Mutating a minibinder against a pyridoxamine 5'-phosphate oxidase domain protein

The target is a pyridoxamine 5'-phosphate oxidase N-terminal domain-containing protein from a Patescibacteria bacterium.

Target sequence: MNLSKQQQDTILRASSKALATYSDIHGLNVVPVSTINMVNHHVVLCNYFMNKTHENIVHDHHVALACWSDGCGIQMKGTAQYHESGDLFEHMREGVARIHPERTLRGIIVITVDHIFDISLPNGV

Starting binder sequence: GLDMSLLSEKERKRIVKLLKKAKKSGSKEAMAAALAAAAPFLQSKDPEAFKGKEYSFDEILSDVES

Computed backbone of the complex, before any changes:
């Protein structure tokens, strides 16, 4: 789906981000996300350390991604494709090598967003 | 694991309620959505616990219930 400018800004500027995945092999799993980009309405994540998450995506493409700041955020549901090569992967790898030279980009996760929900925890956050 | 002293009792109980409701539904999609909604908040409270780690649903629920 096409994301509004406000939705894209919320995603890119969120202080905390987490990706949840699942499959019959590893069950439900959540991982923090540090690097997030927008490419033509697709959300692009960097895999530095993910193992169960990567395997989950290969077996079941359905994912949930949440972006959170100051008690408010958005949750996205969609489908993910995992890439370890190709033009976008190499572009991201070059960027990671400049900004985070101590990290190795193992792959990228390209998410097509199907649904967006506003989330907040109840008062007291 | 997570440092529970970083959460208020109100925050902990609301996260437990969210995760348990999703688990009771039996829907992997609902459980994933609930986990994704809770995890960024937990990460904001205890970033070092999440650094470079992958957590199962049951690990998160167990930590916040304890």
């Amino acid at each position: 789906m096409n994301l509004s400018k406000q939705q894209q800004d919320t995603i890119l500027r969120a202080s905390s981000k987490a990706l949840a995945t699942y499959s019959d092999i590893h069950g439900l799993n959540v991982v923090p996300v540090s690097t997030i980009n927008m490419v033509n309405h697709h959300v692009v994540l960097c895999n530095y350390f993910m193992n169960k998450t990567h395997e989950n995506i290969v077996h079941d493409h359905h994912v949930a991604l949440a972006c959170w700041s100051d008690g408010c955020g958005i949750q996205m549901k969609g489908t993910a494709q995992y890439h370890e090569s190709g033009d976008l992967f190499e572009h991201m790898r070059e960027g990671v090598a400049r900004i985070h030279p101590e990290r190795t980009l193992r792959g990228i996760i390209v998410i097509t967003v199907d649904h967006i929900f506003d989330i907040s925890l109840p008062n007291g956050v | 694991g997570l440092d529970m002293s970083l959460l208020s009792e109100k925050e902990r109980k609301r996260i437990v309620k969210l995760l348990k409701k999703a688990k009771k539904s039996g829907s992997k999609e609902a459980m994933a959505a609930a986990l994704a909604a809770a995890a960024p908040f937990l990460q904001s409270k205890d970033p070092e616990a999440f650094k470079g780690k992958e957590y199962s649903f049951d690990e998160i629920l167990s930590d916040v219930e304890s």

All structures, and all judgments of whether a mutation strengthens, weakens or preserves binding, are computed rather than measured.

The first variant changes alanine 37 to glutamine in the binder's second helix, where the alanine rests against target Ile119. The mutation is predicted to strengthen binding greatly, and the variant becomes the parent sequence, the basis for further mutations. Gln37 still meets Ile119, while binder Phe41 loses contact with target Leu121. The longer side chain may fill the space better, but the contacts do not explain so large a gain.

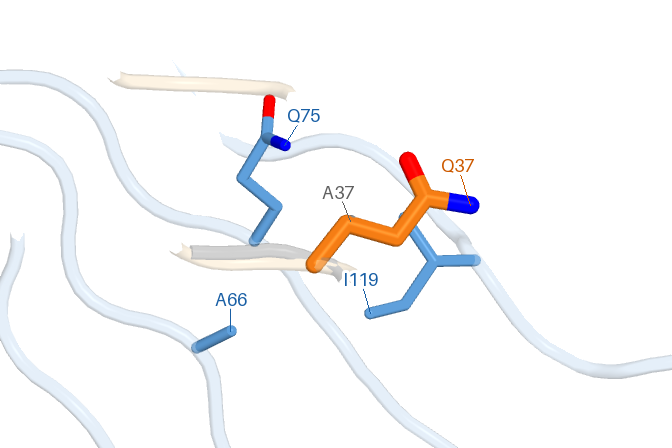
Alanine 37 (old side chain, gray) to glutamine (new, orange), with target Ala66, Gln75 and Ile119 (blue). Only one of the repeated predictions is pictured each time, with dashes for its possible hydrogen bonds; the text follows the consensus of the predictions, so the two can differ.

The next variant combines leucine 35 to phenylalanine with tyrosine 55 to arginine. Leu35, in helix 2, lies against target Asn29 and Val30, and Tyr55, in the following loop, shares a backbone hydrogen bond with Val30. Together the mutations are predicted to weaken binding sharply, and both are dropped. The binder cannot be placed reliably on the target. Crowding by the new ring or loss of the tyrosine could be responsible.

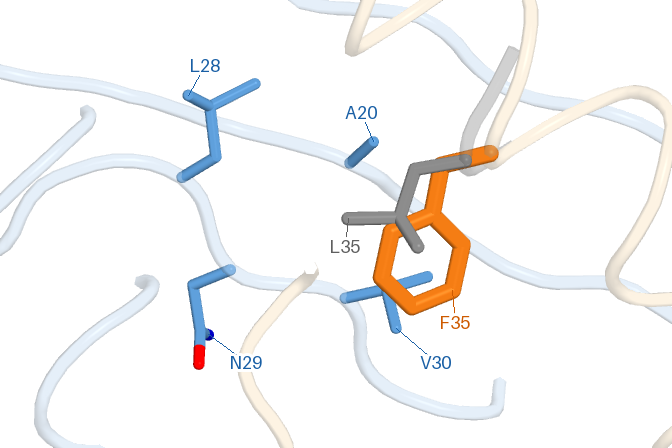
Leucine 35 to phenylalanine, overlaid on the parent's pose, with target Ala20, Leu28, Asn29 and Val30.

Glutamine 37 to aspartate is then paired with phenylalanine 57 to methionine. Gln37 touches target Ile119, while Phe57, in helix 3, holds target Leu28 through packing and a backbone hydrogen bond. Predicted binding is much weaker, so the parent sequence stays. No dependable model of the complex emerges. A charge beside hydrophobic Ile119 may be costly, as may losing the aromatic ring, but the effects cannot be separated.

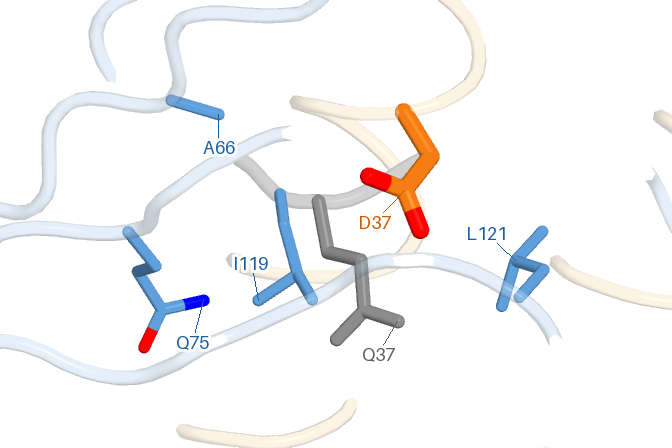
Glutamine 37 to aspartate, with target Ala66, Gln75, Ile119 and Leu121.

Glutamate 29 to arginine reverses the charge of a helix 2 residue that only grazes target Tyr22 and Lys77. It is predicted to leave binding about the same and is not adopted. Arg29 lies against target His62, a contact that apparently adds little by itself.

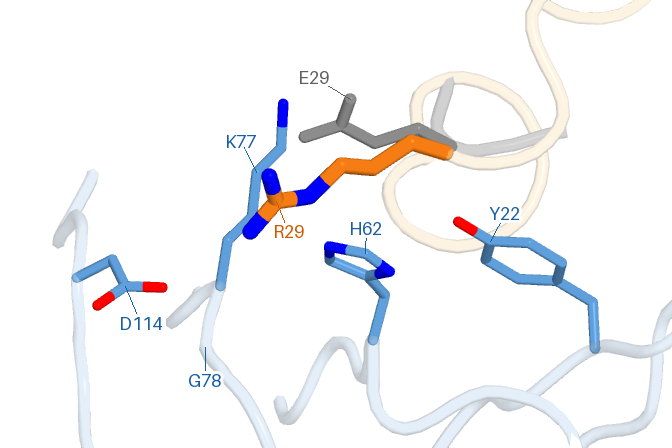
Glutamate 29 to arginine, with target Tyr22, His62, Lys77 and Asp114.

Another variant joins alanine 33 to arginine with lysine 53 to glutamine. The backbone of Ala33, in helix 2, hydrogen bonds to target Gln75, and the loop residue Lys53 brushes target Val30, Val31, Pro32 and Phe49. The pair is predicted to weaken binding greatly and is discarded. The bound arrangement is uncertain. Arginine may be too large where the helix approaches the target so closely, although the loop mutation could also contribute.

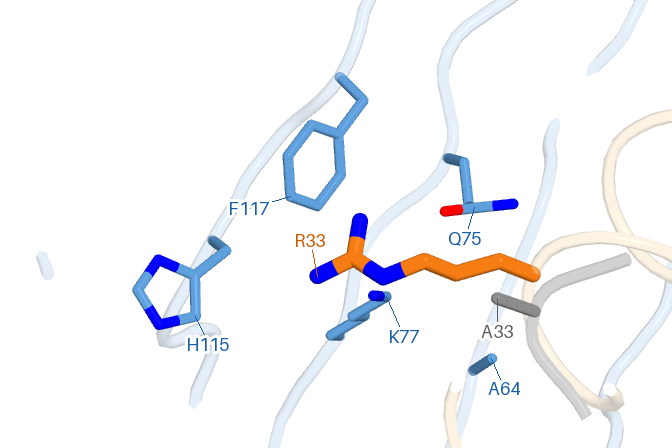
Alanine 33 to arginine, overlaid on the parent's pose, with target Ala64, Gln75, Lys77 and Phe117.

Alanine 32 to phenylalanine alters the neighboring helix position, whose methyl group sits against target Tyr22. Computed binding weakens steeply, and the alanine stays. With no reliable structure to inspect, the likeliest explanation is that the ring cannot fit into a space suited to a methyl group.

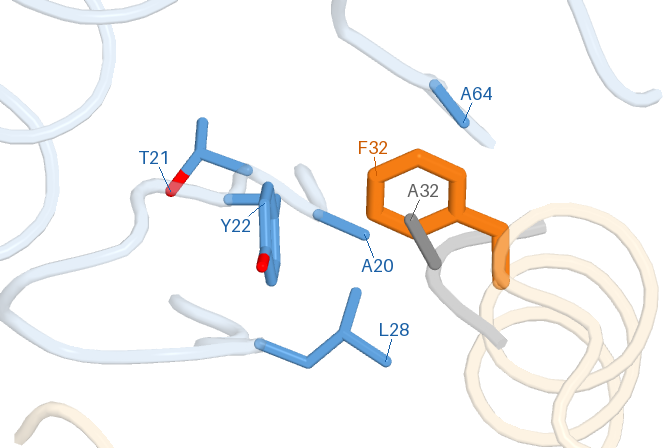
Alanine 32 to phenylalanine, with target Ala20, Tyr22, Leu28 and Ala64.

In the binder's loop, the next mutation is glutamate 54 to isoleucine. Glu54 hydrogen bonds to target Asn29 and Thr53 and to the backbone of Asn51, Lys52 and Thr53, while nestling against Val31, Met50 and Lys52. The change is predicted to weaken binding severely and is rejected. The binder's position becomes uncertain. An isoleucine side chain cannot accept hydrogen bonds, so the mutation probably removes a polar anchor.

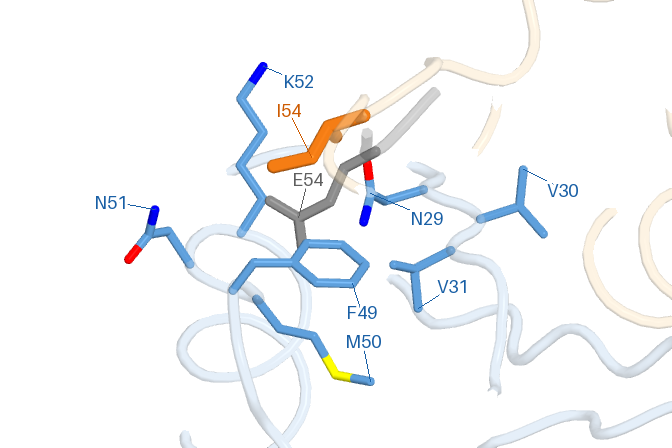
Glutamate 54 to isoleucine, overlaid on the parent's pose, with target Asn29, Val31, Met50, Asn51 and Lys52.

Tyrosine 55 to alanine shortens the adjacent loop residue, whose backbone pairs with that of target Val30. Binding is predicted to be far weaker, and the parent sequence is retained. No trustworthy complex is obtained. Alanine can form the same backbone bond, so that contact does not explain the loss; perhaps the ring helps hold the loop in shape.

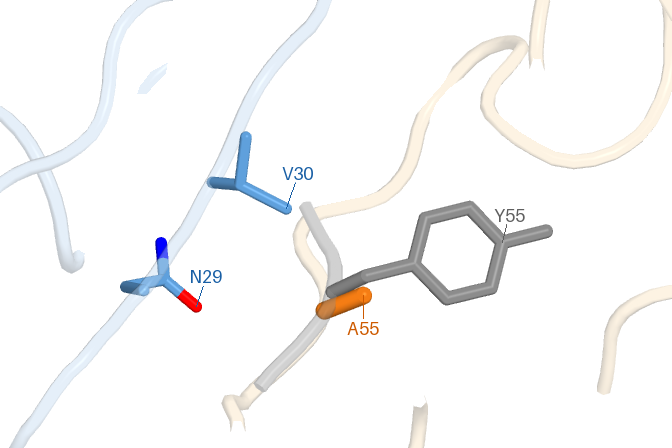
Tyrosine 55 to alanine, with target Asn29 and Val30.

Back in helix 2, proline 40 to phenylalanine replaces a residue surrounded by target Ser16, Lys17, Ala18, Ala66 and Trp68. This is predicted to weaken binding greatly and is set aside. The new contacts cannot be established, but such an enclosed site probably lacks room for a large aromatic side chain.

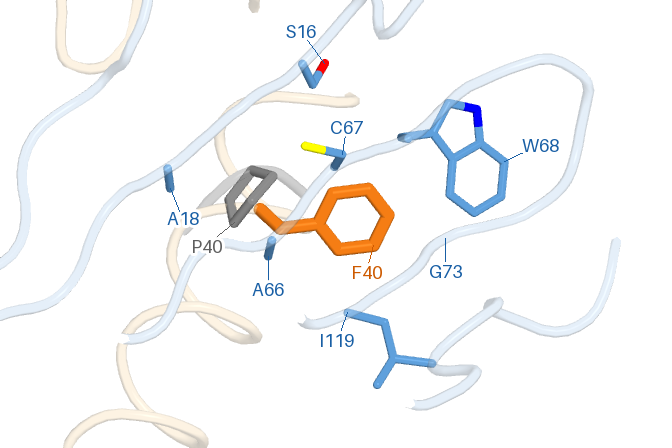
Proline 40 to phenylalanine, with target Ser16, Ala18, Ala66 and Trp68.

In helix 1, arginine 14 to lysine changes a residue that leans on target Leu121. The mutation is predicted to weaken binding, so arginine remains. Lys14 meets target Asn123 and Val125 instead, and binder Glu29 settles against target Tyr22. Since the charge is preserved, arginine's reach or its flat guanidinium group seems to matter.

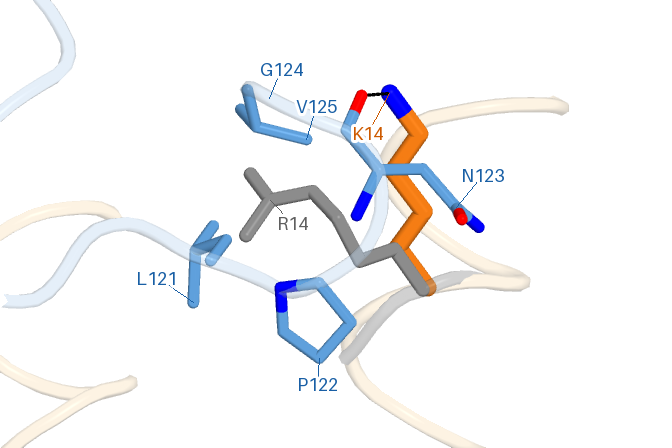
Arginine 14 to lysine, with target Leu121, Asn123 and Val125.

Phenylalanine 41 to tyrosine adds a hydroxyl to the helix 2 ring that contacts target Trp68. Predicted binding weakens, and the mutation is not kept. Tyr41 still touches Trp68, but binder Glu54 loses its hydrogen bond to target Asn29. The hydroxyl may be poorly accommodated at a hydrophobic contact, or may nudge the binder out of position.

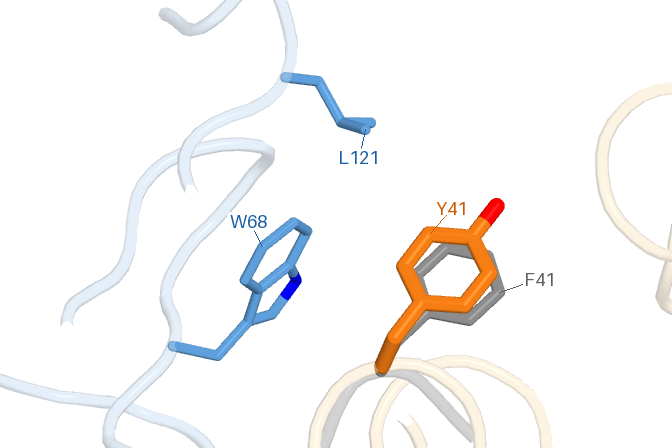
Phenylalanine 41 to tyrosine, with target Trp68 and Leu121.

The next variant carries arginine 14 to aspartate and glutamate 29 to aspartate. In the parent sequence, Arg14 contacts target Leu121, and Glu29 skims target Tyr22 and Lys77. The combination is predicted to weaken binding greatly and is dropped. Asp14 has no lasting contact with the target, whereas Asp29 packs against Tyr22 and hydrogen bonds to it. Given the lysine result, losing Arg14 plausibly contributes, though neither aspartate is tested alone.

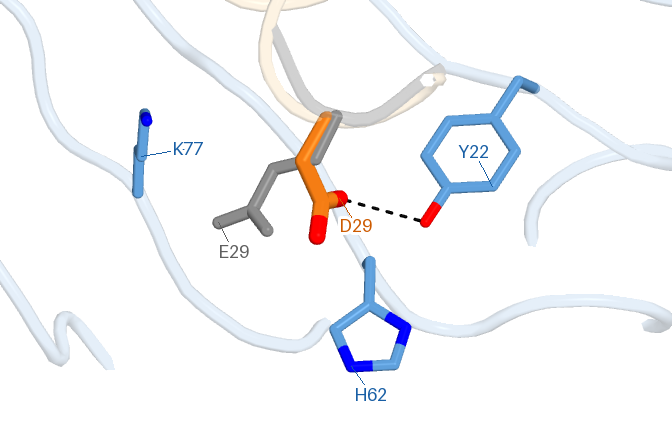
Glutamate 29 to aspartate, with target Tyr22, His62 and Lys77.

Leucine 35 to glutamine puts a polar side chain of similar size where helix 2 meets target Asn29 and Val30. Modelled binding is much weaker, and leucine is kept. The variant has no well-defined placement on the target. Together with the earlier phenylalanine variant, this suggests a site that needs hydrophobicity and possibly leucine's particular shape.

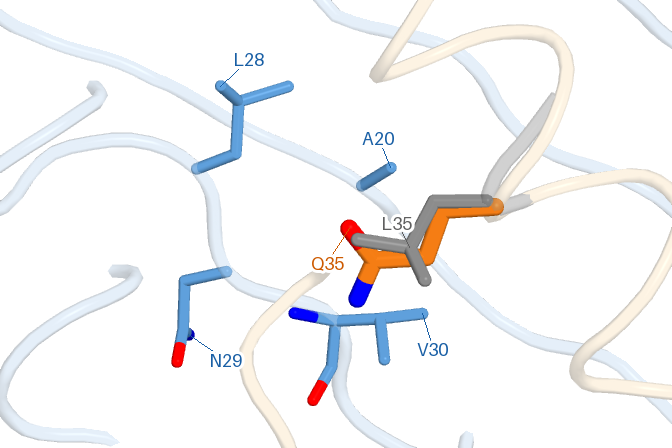
Leucine 35 to glutamine, overlaid on the parent's pose, with target Ala20, Leu28, Asn29 and Val30.

Glutamine 43 to isoleucine changes a residue late in helix 2 that makes only glancing contact with target Ser16, Lys17 and Pro32. It is predicted to strengthen binding, and this variant becomes the parent sequence. Ile43 packs against Ser16 and Pro32. Its branched hydrocarbon probably suits the nonpolar proline ring better than a flexible amide does.

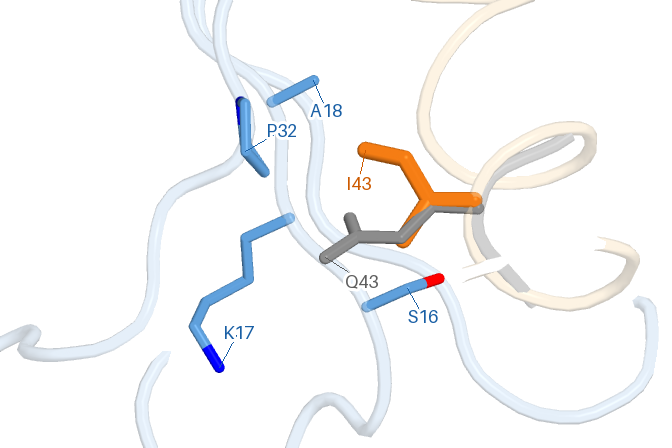
Glutamine 43 to isoleucine, with target Ser16, Lys17, Ala18 and Pro32.

On this background, glutamate 29 to arginine is combined with proline 40 to alanine. Glu29 lightly touches target Tyr22 and Lys77. Pro40 sits among target Ser16, Lys17, Ala18, Ala66 and Trp68, and its backbone hydrogen bonds to Ser16. The pair is predicted to strengthen binding, and both mutations enter the parent sequence.

Arg29 now lies against target His62 and Lys77 and forms a salt bridge with Asp114, while Ala40 touches only Ala66. Binder Ala33 gains packing with target Gln75, and binder Leu35 with target Ala20 and Leu28. Removing a proline may let the helix seat better and bring the arginine within reach of Asp114. However, Arg29 alone made little difference in an earlier parent and Ala40 is untested alone, so neither can take sole credit.

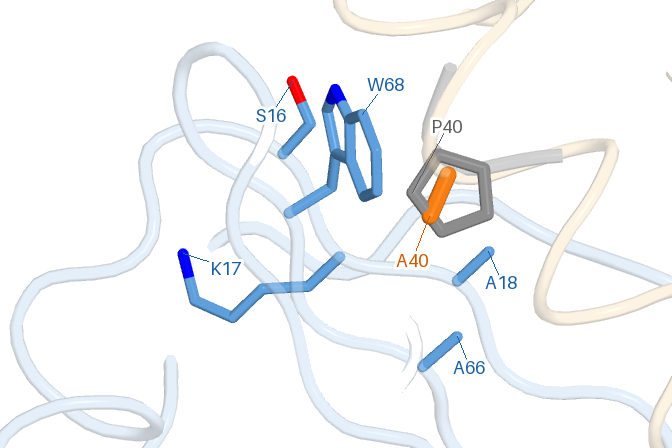
Proline 40 to alanine, with target Ser16, Lys17, Ala18, Ala66 and Trp68.

Methionine 31 to glutamine alters a helix 2 residue that rests on target Leu28. Predicted binding is essentially unchanged, and the parent sequence stands. Gln31 keeps the Leu28 contact, and binder Ala33 gains one with target Lys77. The position may be exposed enough to accept either side chain.

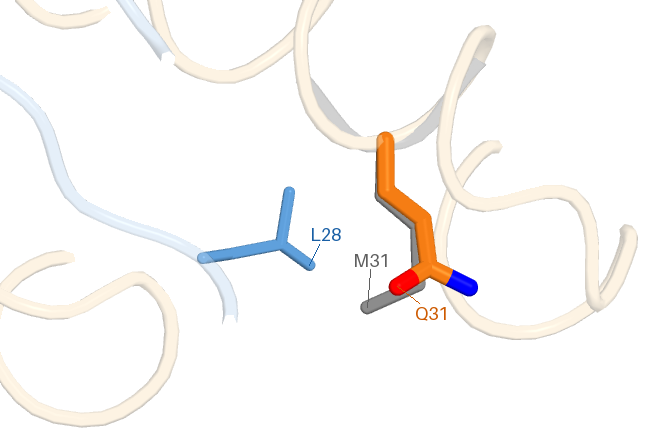
Methionine 31 to glutamine, with target Leu28.

The best design overall carries glutamate 29 to arginine, alanine 37 to glutamine, proline 40 to alanine and glutamine 43 to isoleucine. It is predicted to bind far more strongly than the starting design, and its interface is modelled with confidence.

Final binder sequence: GLDMSLLSEKERKRIVKLLKKAKKSGSKRAMAAALAQAAAFLISKDPEAFKGKEYSFDEILSDVES

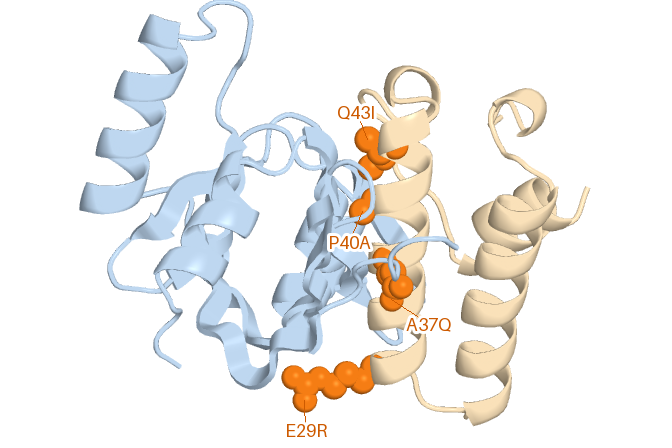
The final complex, with the target pale blue, the binder pale orange and the mutated side chains as orange spheres.

Against this target, the predictions favor a closely seated helix supported by a loop. On the binder's helix 2, they favor small residues at positions 32 and 40, and possibly 33, together with hydrophobic side chains: Leu35 against target Ala20 and Leu28 through Val30, Phe41 against target Trp68, and Ile43 against target Pro32. Longer polar residues also have a place. In the final model, binder Gln37 touches target Ile119 and hydrogen bonds to Gln75, and binder Arg29, in the presence of Ala40, pairs with target Asp114.

Outside that helix, the predictions favor keeping the binder's Glu54 for its hydrogen bonds, Tyr55 and probably Phe57 where the two backbones pair, and Arg14 beside target Leu121. They argue against bulky rings at binder positions 32 and 40, added polarity at 35 and 41, a hydrophobic replacement at 54, and shortening the side chains at 14 and 55.